# Fitting an antibody to a DUF930 domain-containing protein

A surface that mixes charged side chains, exposed backbone and nonpolar patches poses a chemical problem: a binder must replace the water it displaces with suitable partners. Here that surface belongs to a DUF930 domain-containing protein from Hyphomicrobiales, and the binder is an antibody Fv.

Target: MVRTAVASIIAALILFSGPASASDKLQKHLEDILKRMDPATRLEQVCDAEAMKRINRDNRELRIDRSVVSAITEPRVKGDTLSGSGAAFRSRGKWYQYSFTCKATPDRLRVISFEYKVGHEIPEAQWSQHGLYQ

Starting design: VH: EVQLVESGGGLVQPGRSLTLSCGASGFTLRDYGMHWVRQAPGKGLEWVSGISGLGGRKGYADSVKGRFIISRDNAKNSLYLHMRSLTAEDTALYYCAKTDEEGDVSYNGLAYWGQGTLVTVSS VL: QSVLTQPPSVSAAPGQKVAISCSGSTSIFEEYYVSWYQQFPGTAPKLLLYDDNYRFSGIPDRFSGSKSGTSATLGITGLQTGDEAVYFCSTRQSRFRPRLFGGGTKLTVL

Here is the predicted structure of the unmutated complex.
Amino acid sequence: MVRTAVASIIAALILFSGPASASDKLQKHLEDILKRMDPATRLEQVCDAEAMKRINRDNRELRIDRSVVSAITEPRVKGDTLSGSGAAFRSRGKWYQYSFTCKATPDRLRVISFEYKVGHEIPEAQWSQHGLYQ
Amino acid sequence: EVQLVESGGGLVQPGRSLTLSCGASGFTLRDYGMHWVRQAPGKGLEWVSGISGLGGRKGYADSVKGRFIISRDNAKNSLYLHMRSLTAEDTALYYCAKTDEEGDVSYNGLAYWGQGTLVTVSS
Amino acid sequence: QSVLTQPPSVSAAPGQKVAISCSGSTSIFEEYYVSWYQQFPGTAPKLLLYDDNYRFSGIPDRFSGSKSGTSATLGITGLQTGDEAVYFCSTRQSRFRPRLFGGGTKLTVL
């Protein structure tokens, strides 16, 4: 039985995708981990990973290290598309709201398309009500 | 060997506060999703709260949201449940539970459980 | 909050087999995996199955799981008197993803 840290491996993909595209070995390993998740969790995880990848690529100064697509409100699932306006990411120890639309492959192992809009910083006094912390 | 030992339960009056602790050994607590599950006498299991292994996420059952706070102290390898505004409906045996796999969210079930600590809320 | 429904009790003789059902919505069972727990009186729950049908370490293969539509099933064959316990199904919910447990099924081995 292979025991792997899901968040650590997904975070490692985000960290390594910055200096180079995900290697075939790394991508296959992440897909194997994702396959063990239920379909709903898989969709959220792959969309969180894509959010960090895309937002970091477009905004290199942010250095995002976490994303929670369900932070403020539950996102809507329609087919293999996840969308919402209550997502949050962590950038340099602070949390920011964002909205997004994320379409995954039918097996929910890869993202076909991802669109987002960065919103406002979430005041620290509000973190606990959304289950967010440093 | 993974061990989880809950403590801090007892008899309290309604409206009061109580903090439960779960001491962990045999693993690094911060790497795993950790959960509190309670069982009222003669009743089934009720999930209470969870905290992600690598930061960023906490969750609460609707019945305790706003009153309970889950936290951990990585230096002490300990999990906590801070309970406020207790009512008789909070009377239960409280279990600390751990997933088998590392990660921010448990997806494979709750593999390891402590023996529980009893909280009784009565006037 | 969504509900997982289990029969309150089932019984069978030693050596026989039983199926313990767990009913839920199609949306829950299409989107989330089921886990199963065994609980003896006065003890903590023990994980039997996860991911619908995978046995946790040390669980004998006479325990099995399946899921389709609105139902998940724990199957136990070759019943032993030591299998007498309460069995819970569990899955996640959609809103902020809290865990959901069924009400439990008491298995009596006669």
């Amino acid at each position: 039985m292979v025991r792997t840290a899901v968040a650590s491996i997904i975070a490692a993909l985000i960290l390594f995708s910055g200096p180079a595209s995900a290697s075939d070995k790394l991508q296959k390993h992440l897909e194997d981990i994702l396959k063990r998740m239920d379909p709903a969790t898989r969709l959220e995880q792959v969309c969180d990973a894509e959010a960090m990848k895309r937002i970091n690529r477009d905004n290199r100064e942010l250095r995002i290290d976490r994303s929670v697509v369900s932070a403020i409100t539950e996102p809507r699932v329609k087919g293999d598309t996840l969308s919402g306006s209550g997502a949050a990411f962590r950038s340099r120890g602070k949390w920011y709201q964002y909205s997004f639309t994320c379409k995954a492959t039918p097996d929910r192992l890869r993202v076909i398309s991802f669109e987002y809009k960065v919103g406002h910083e979430i005041p620290e006094a509000q973190w606990s009500q959304h289950g967010l912390y440093q | 060997e993974v061990q989880l030992v809950e403590s801090g339960g007892g008899l309290v009056q309604p409206g009061r506060s109580l903090t439960l602790s779960c001491g962990a050994s045999g693993f690094t607590l911060r790497d795993y999703g950790m959960h509190w599950v309670r069982q009222a006498p003669g009743k089934g299991l009720e999930w209470v709260s969870g905290i992600s292994g690598l930061g960023g996420r906490k969750g609460y059952a609707d019945s305790v949201k706003g009153r309970f706070i889950i936290s951990r102290d990585n230096a002490k390898n300990s999990l906590y449940l801070h309970m406020r505004s207790l009512t008789a409906e909070d009377t239960a045996l409280y279990y600390c539970a751990k997933t088998d796999e590392e990660g921010d969210v448990s997806y494979n079930g709750l593999a390891y459980w402590g023996q529980g600590t009893l909280v009784t809320v009565s006037s | 909050q969504s509900v997982l429904t289990q029969p309150p009790s089932v019984s069978a003789a030693p050596g026989q087999k039983v199926a313990i059902s767990c009913s839920g919505s199609t949306s829950i069972f299409e989107e989330y995996y089921v886990s199963w727990y065994q609980q003896f009186p006065g003890t903590a729950p023990k994980l039997l199955l996860y991911d619908d049908n995978y046995r946790f370490s040390g669980i004998p293969d006479r325990f099995s799981g399946s899921k389709s539509g609105t139902s998940a099933t724990l199957g136990i064959t070759g019943l032993q008197t030591g299998d007498e316990a309460v069995y819970f199904c569990s899955t996640r919910q959609s809103r902020f993803r809290p865990r959901l447990f069924g009400g439990g099924t008491k298995l009596t081995v006669l």

Binder residues are marked HC (heavy chain) or LC (light chain), and unmarked residues belong to the target. Numbering is sequential along each chain. Every structure and every effect on binding is a computational prediction, not a measurement. Each variant is compared with the parent, the best design so far.

## LC E31G and S94K

Does binding go down after LC E31G and S94K?

Prediction: Yes, it goes down, and the parent stays. In CDR-L1, LC Glu31 forms a salt bridge with Arg108 and a backbone hydrogen bond with Ala40, while LC Ser94 in CDR-L3 grazes Glu74. Losing the bridge may matter, but the variant cannot be placed reliably.

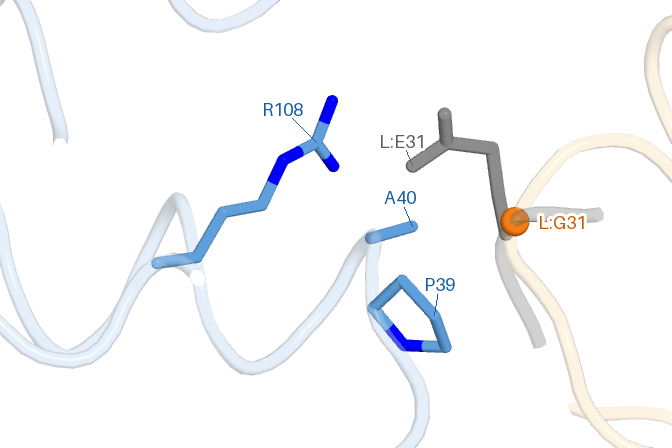
LC E31G, with the old side chain gray, the new orange, and target Pro39, Ala40 and Arg108 blue. Dashes in these pictures mark polar contacts in a single prediction; the description keeps to bonds found in a majority of the models.

## HC I51L, K58R and D100N

Does the HC I51L, K58R and D100N variant lose affinity?

Prediction: No, affinity is roughly preserved, and the parent stays. In CDR-H2, HC Leu51 loses contact with Tyr133, and HC Arg58 trades Gly131 and Tyr133 for a hydrogen bond to Ser128. HC position 100 has no stable partner either way. New bonds from LC Arg95 to Glu44 and Ser70 may offset the losses.

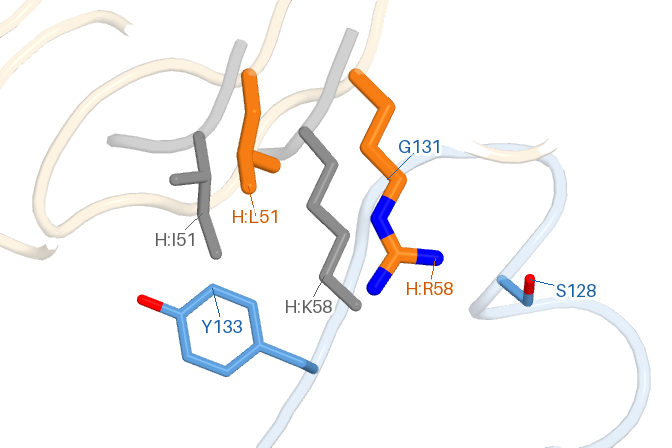
HC K58R and I51L with target Ser128, Gly131 and Tyr133.

## LC F96R

Does LC F96R impair binding?

Prediction: No, it improves binding, and this variant becomes the parent. LC Phe96 in CDR-L3 has no lasting contact. Arginine hydrogen-bonds to the backbone of Ser70, Ala71 and Ile72 and lies against Thr73 and Glu74. Its guanidinium group probably suits this loop by donating to exposed carbonyls. LC Arg92 also gains a salt bridge with Glu44.

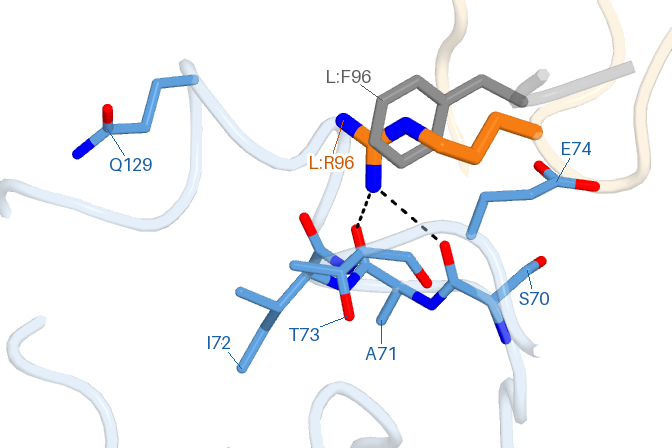
LC F96R with target Ser70 through Glu74.

## HC G56V and LC Y33W

Is pairing HC G56V with LC Y33W beneficial, detrimental or neutral?

Prediction: Beneficial, and both carry forward. HC Val56 keeps a backbone bond to Tyr133 and adds packing against it and Trp95. LC Trp33 gives up tyrosine's hydrogen bond to the Met37 backbone but spans Arg36 through Pro39. Either substitution could help by burying more surface.

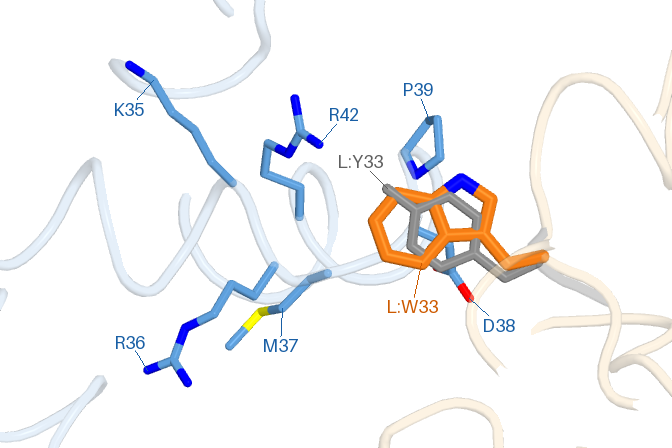
LC Y33W with target Lys35 through Pro39 and Arg42.

## HC G103Q and LC Y50E

Do HC G103Q and LC Y50E do anything to binding?

Prediction: Yes, they weaken it, so neither is kept. HC position 103 in CDR-H3 lacks a stable contact before and after. Framework residue LC Glu50 and neighbouring LC Asp51 both gain salt bridges to Arg3, so the contacts do not explain the decline.

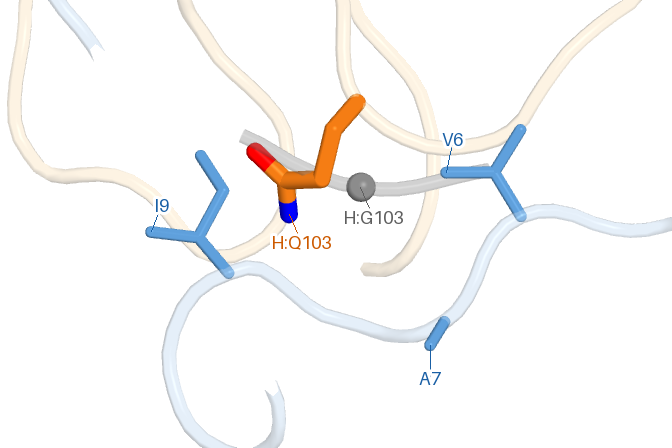
HC G103Q with target Val6, Ala7 and Ile9.

## HC D100L, HC V105Y and LC R95L

Does binding fall after HC D100L, HC V105Y and LC R95L?

Prediction: No, it rises, and all three enter the parent. LC Arg95 sits near the like charge of Arg108. Leucine nestles against Ala40, Glu44 and Pro75 and retains the backbone bond to Glu74. Relieved repulsion is plausible, although the HC substitutions, neither in stable contact, may contribute indirectly.

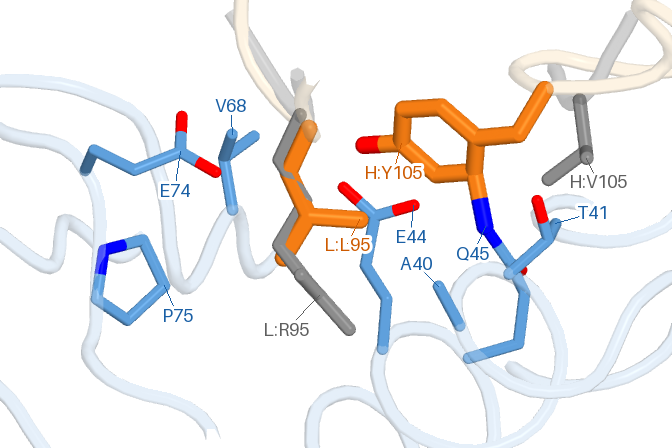
LC R95L and HC V105Y with target Ala40, Glu44, Gln45 and Pro75.

## HC I51D and Y105F

Does the HC I51D and Y105F variant lose affinity?

Prediction: No, affinity is about the same, and the parent stays. HC Ile51 only brushes Tyr133, and neither new residue engages the target, suggesting little is at stake. HC Arg57 loses a salt bridge to Glu44 without evident net cost.

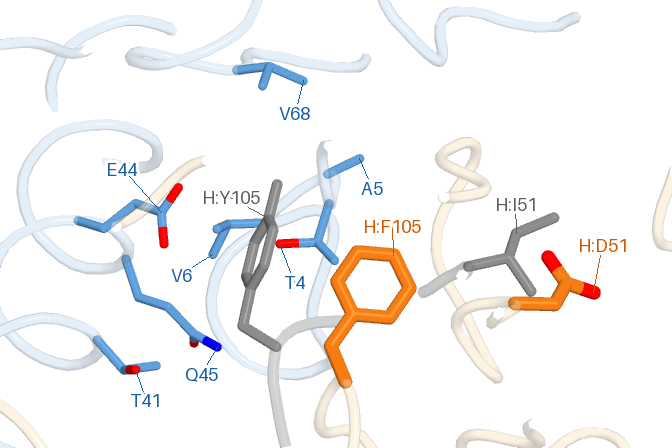
HC Y105F and I51D with target Thr41, Glu44, Gln45 and Val68.

## LC L95K and R96W

Do LC L95K and R96W impair binding?

Prediction: Yes, severely, and both are dropped. The variant has no dependable modelled placement, so any explanation is tentative. Lysine returns positive charge to leucine's site by Ala40 and Pro75, and tryptophan is unlikely to reproduce arginine's bonds to the Ser70 to Ile72 backbone.

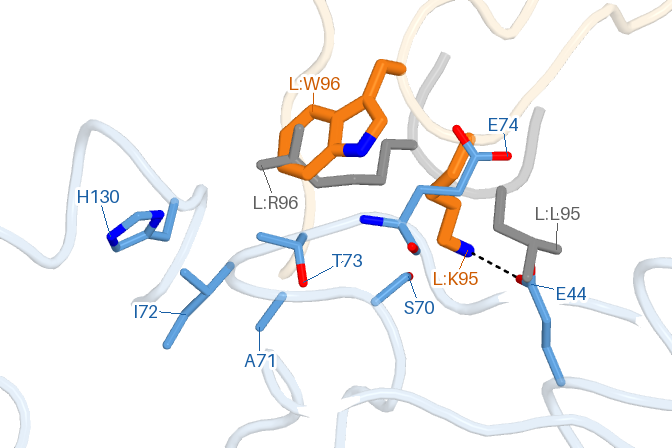
LC R96W and L95K with target Glu44 and Ser70 through Glu74.

## HC G103P

Which label fits HC G103P: beneficial, detrimental or neutral?

Prediction: Neutral, so the parent stays. Glycine skims Ala5 and proline skims Val6. This peripheral position apparently tolerates a stiffer backbone without profiting from it.

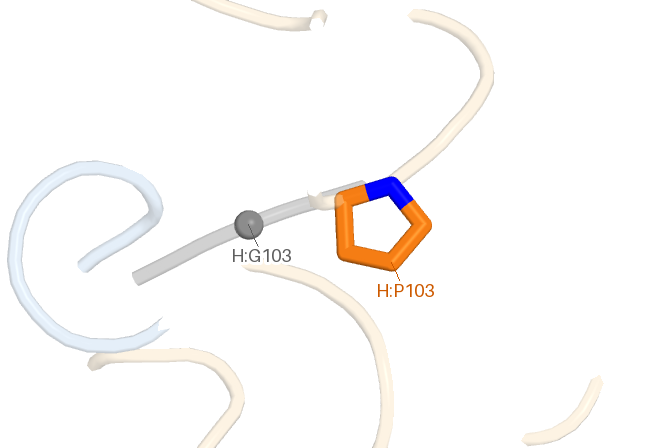
HC G103P, with the old binder laid onto the new pose and no target residue close enough to draw.

## HC S52I and L54D

Do HC S52I and L54D affect binding at all?

Prediction: Yes, they strengthen it, and both carry forward. HC Leu54 rests against Ala5, whereas aspartate forms a salt bridge with Arg66. That charge pairing is the likelier cause, since HC position 52 has no stable contact before or after, but the substitutions are not separated.

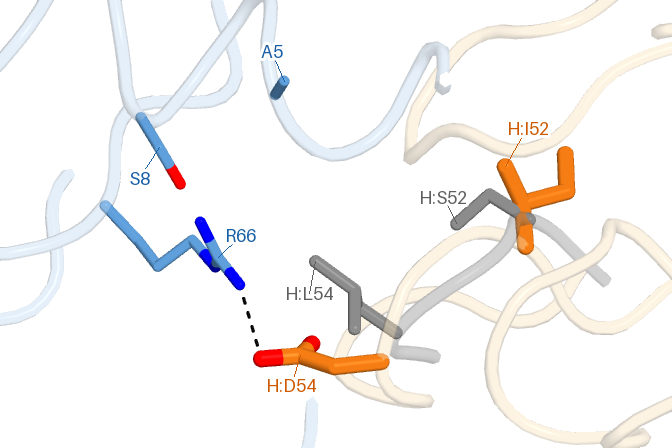
HC L54D and S52I with target Ala5, Ser8 and Arg66.

## HC V56G

Does binding go down after HC V56G?

Prediction: Yes, it goes down, and valine stays. The backbone hydrogen bond to Tyr133 gives way to glancing contacts with Arg66, Gly131 and Tyr133. This reversal isolates valine's value in the current parent, perhaps because it steadies CDR-H2 where glycine is too flexible.

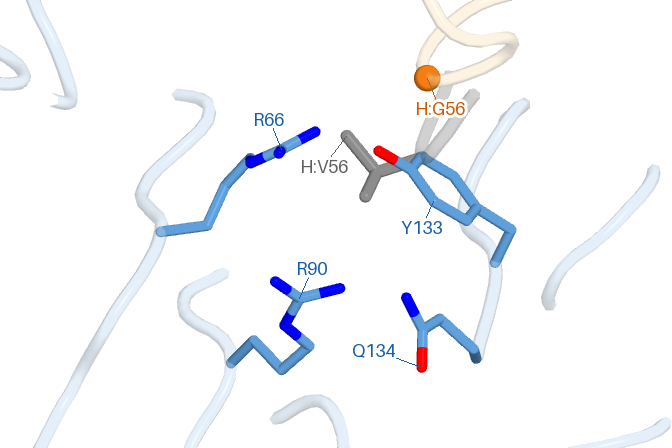
HC V56G with target Arg66, Arg90, Tyr133 and Gln134.

## HC K58T and E101I

Does the HC K58T and E101I variant lose affinity?

Prediction: Yes, affinity drops, and the parent stays. HC Thr58 preserves lysine's backbone bond with Gly131 and its packing against Tyr133. HC Ile101 leans on Arg36, which glutamate only grazes. Removing a negative charge near that arginine may cost more than the packing returns.

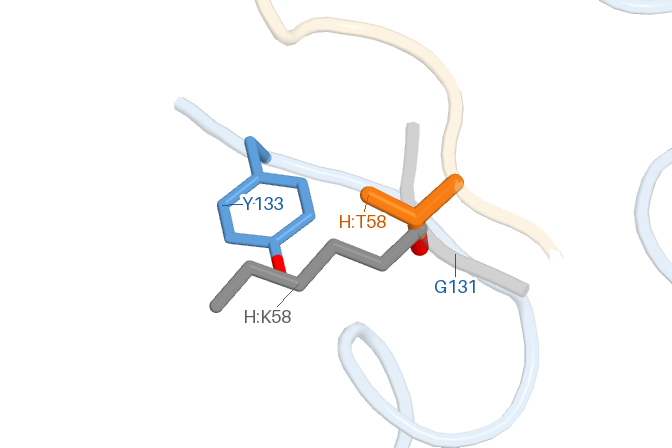
HC K58T with target Gly131 and Tyr133.

## HC D104S, HC Y105F and LC R96D

Do HC D104S, HC Y105F and LC R96D impair binding?

Prediction: Yes, greatly, and none is kept. LC Asp96 loses arginine's hydrogen bonds and puts a negative charge beside Glu74, probably the main harm. The HC changes look milder: HC Ser104 brushes Ala5 and Val6, and HC Phe105 keeps tyrosine's contact with Gln45 while adding Val6. HC Asn108 also loses its bond to the Arg36 backbone.

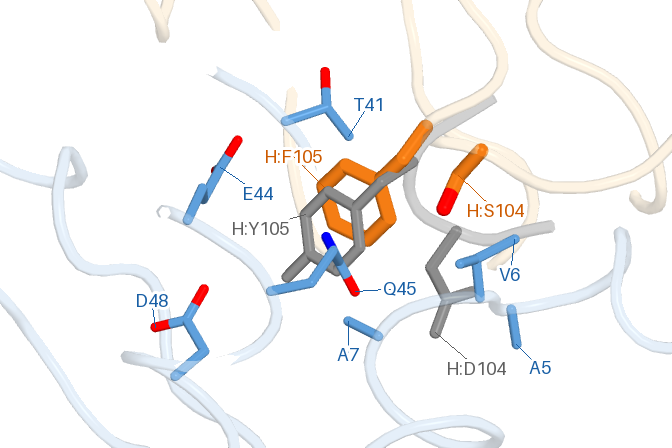
HC Y105F and D104S with target Ala5, Val6 and Gln45.

## HC K58T

Is HC K58T alone beneficial, detrimental or neutral?

Prediction: Neutral, and the parent stays. The Gly131 bond uses the backbone, and either side chain can lie against Tyr133. This points to HC E101I, alone or in combination, as the source of the earlier pair's predicted loss.

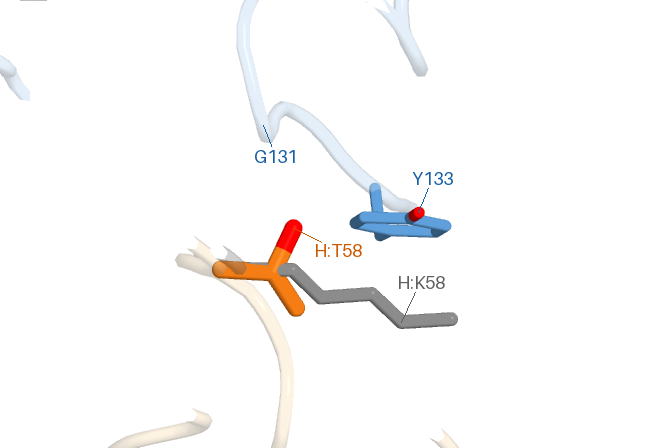
HC K58T beside target Gly131 and Tyr133.

## LC R92Y and R96N

Do LC R92Y and R96N change binding at all?

Prediction: Yes, they weaken it sharply, and both are discarded. In the parent, LC Arg92 bonds to Thr41 and pairs with Glu44, while LC Arg96 grips the Ser70 to Glu74 loop. Removing both positive charges from this acidic region probably hurts, though the variant's position is too uncertain to assign contacts.

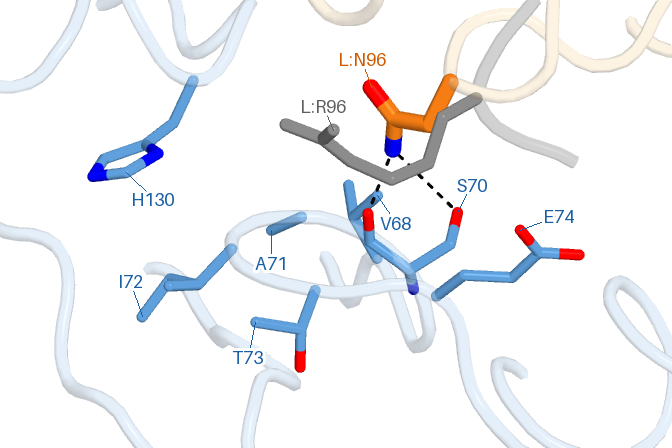
LC R96N with target Val68, Ser70 through Glu74, and His130.

## LC E31Y and Y32W

Does binding fall after LC E31Y and Y32W?

Prediction: Yes, it falls steeply, and the parent stays. LC Tyr31 keeps the backbone bond with Ala40 but replaces the Arg108 salt bridge with packing. LC Trp32 adds Asp38 to its Ala40 contact. Bonds to Ser70, Gly131 and Glu44 disappear elsewhere, suggesting that the larger rings disturb the overall fit.

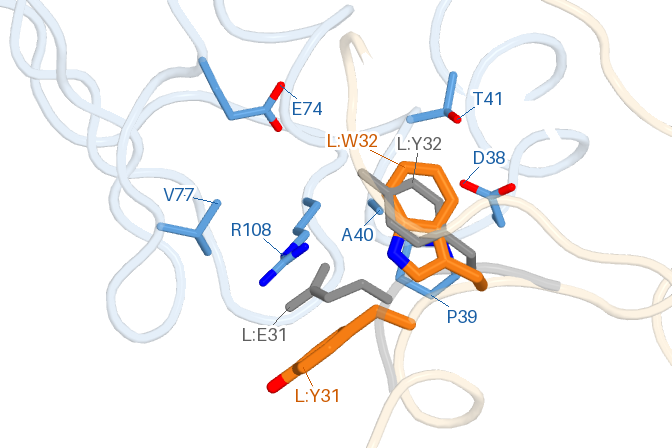
LC E31Y and Y32W with target Asp38, Pro39, Ala40 and Arg108.

## HC V56E and LC E31K

Does the HC V56E and LC E31K variant lose affinity?

Prediction: Yes, a great deal, and neither is kept. HC Glu56 gains a salt bridge with Arg66 and still bonds to Tyr133. LC Lys31, however, loses the Arg108 bridge and the Ala40 hydrogen bonds, and bonds to Ser70 and Glu74 vanish elsewhere. The LC charge reversal is the likelier cause, though it is not tested alone.

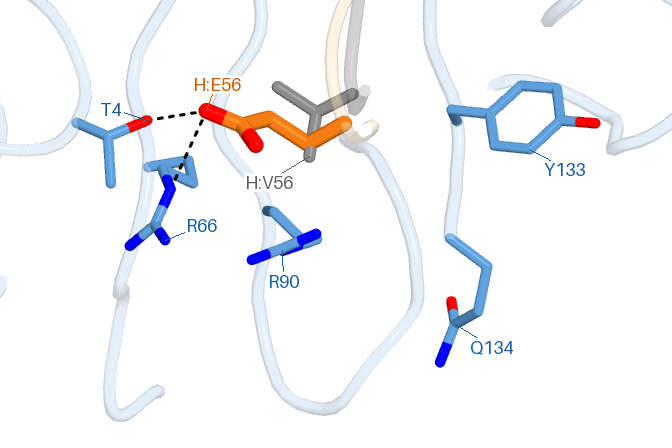
HC V56E with target Arg66, Arg90 and Tyr133.

## The resulting design

The best design carries HC S52I, L54D, G56V, D100L and V105Y with LC Y33W, R95L and F96R. It is predicted to bind far better than the start, with a confidently modelled interface.

Final design: VH: EVQLVESGGGLVQPGRSLTLSCGASGFTLRDYGMHWVRQAPGKGLEWVSGIIGDGVRKGYADSVKGRFIISRDNAKNSLYLHMRSLTAEDTALYYCAKTLEEGDYSYNGLAYWGQGTLVTVSS VL: QSVLTQPPSVSAAPGQKVAISCSGSTSIFEEYWVSWYQQFPGTAPKLLLYDDNYRFSGIPDRFSGSKSGTSATLGITGLQTGDEAVYFCSTRQSLRRPRLFGGGTKLTVL

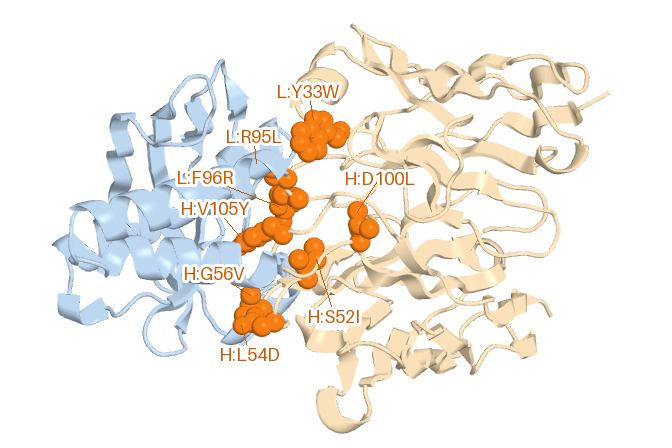
The final complex, with the target pale blue, the binder pale orange and side chains that differ from the start as orange spheres.

## What this target wants

The predictions most clearly favor arginine at LC 96, a long, positive hydrogen-bond donor for the Ser70 to Glu74 loop. They also favor complementary charges: LC Arg92 facing Glu44, LC Glu31 facing Arg108 and HC Asp54 facing Arg66. Uncharged packing comes from LC Leu95 by Ala40 and Pro75, and from LC Trp33 across Arg36 to Pro39. Support for these charge pairs and packing residues comes only from combined substitutions.

In CDR-H2, the predictions favor keeping the backbone bonds to Gly131 and Tyr133, with valine preferred over glycine at HC 56 and either lysine or threonine at HC 58.

They disfavor variants that replace LC Glu31 or LC Arg96, put like charges near Glu74 or Arg108, or make HC Glu101 nonpolar. An added salt bridge or larger ring does not ensure better predicted binding, especially when established polar contacts are lost along the way.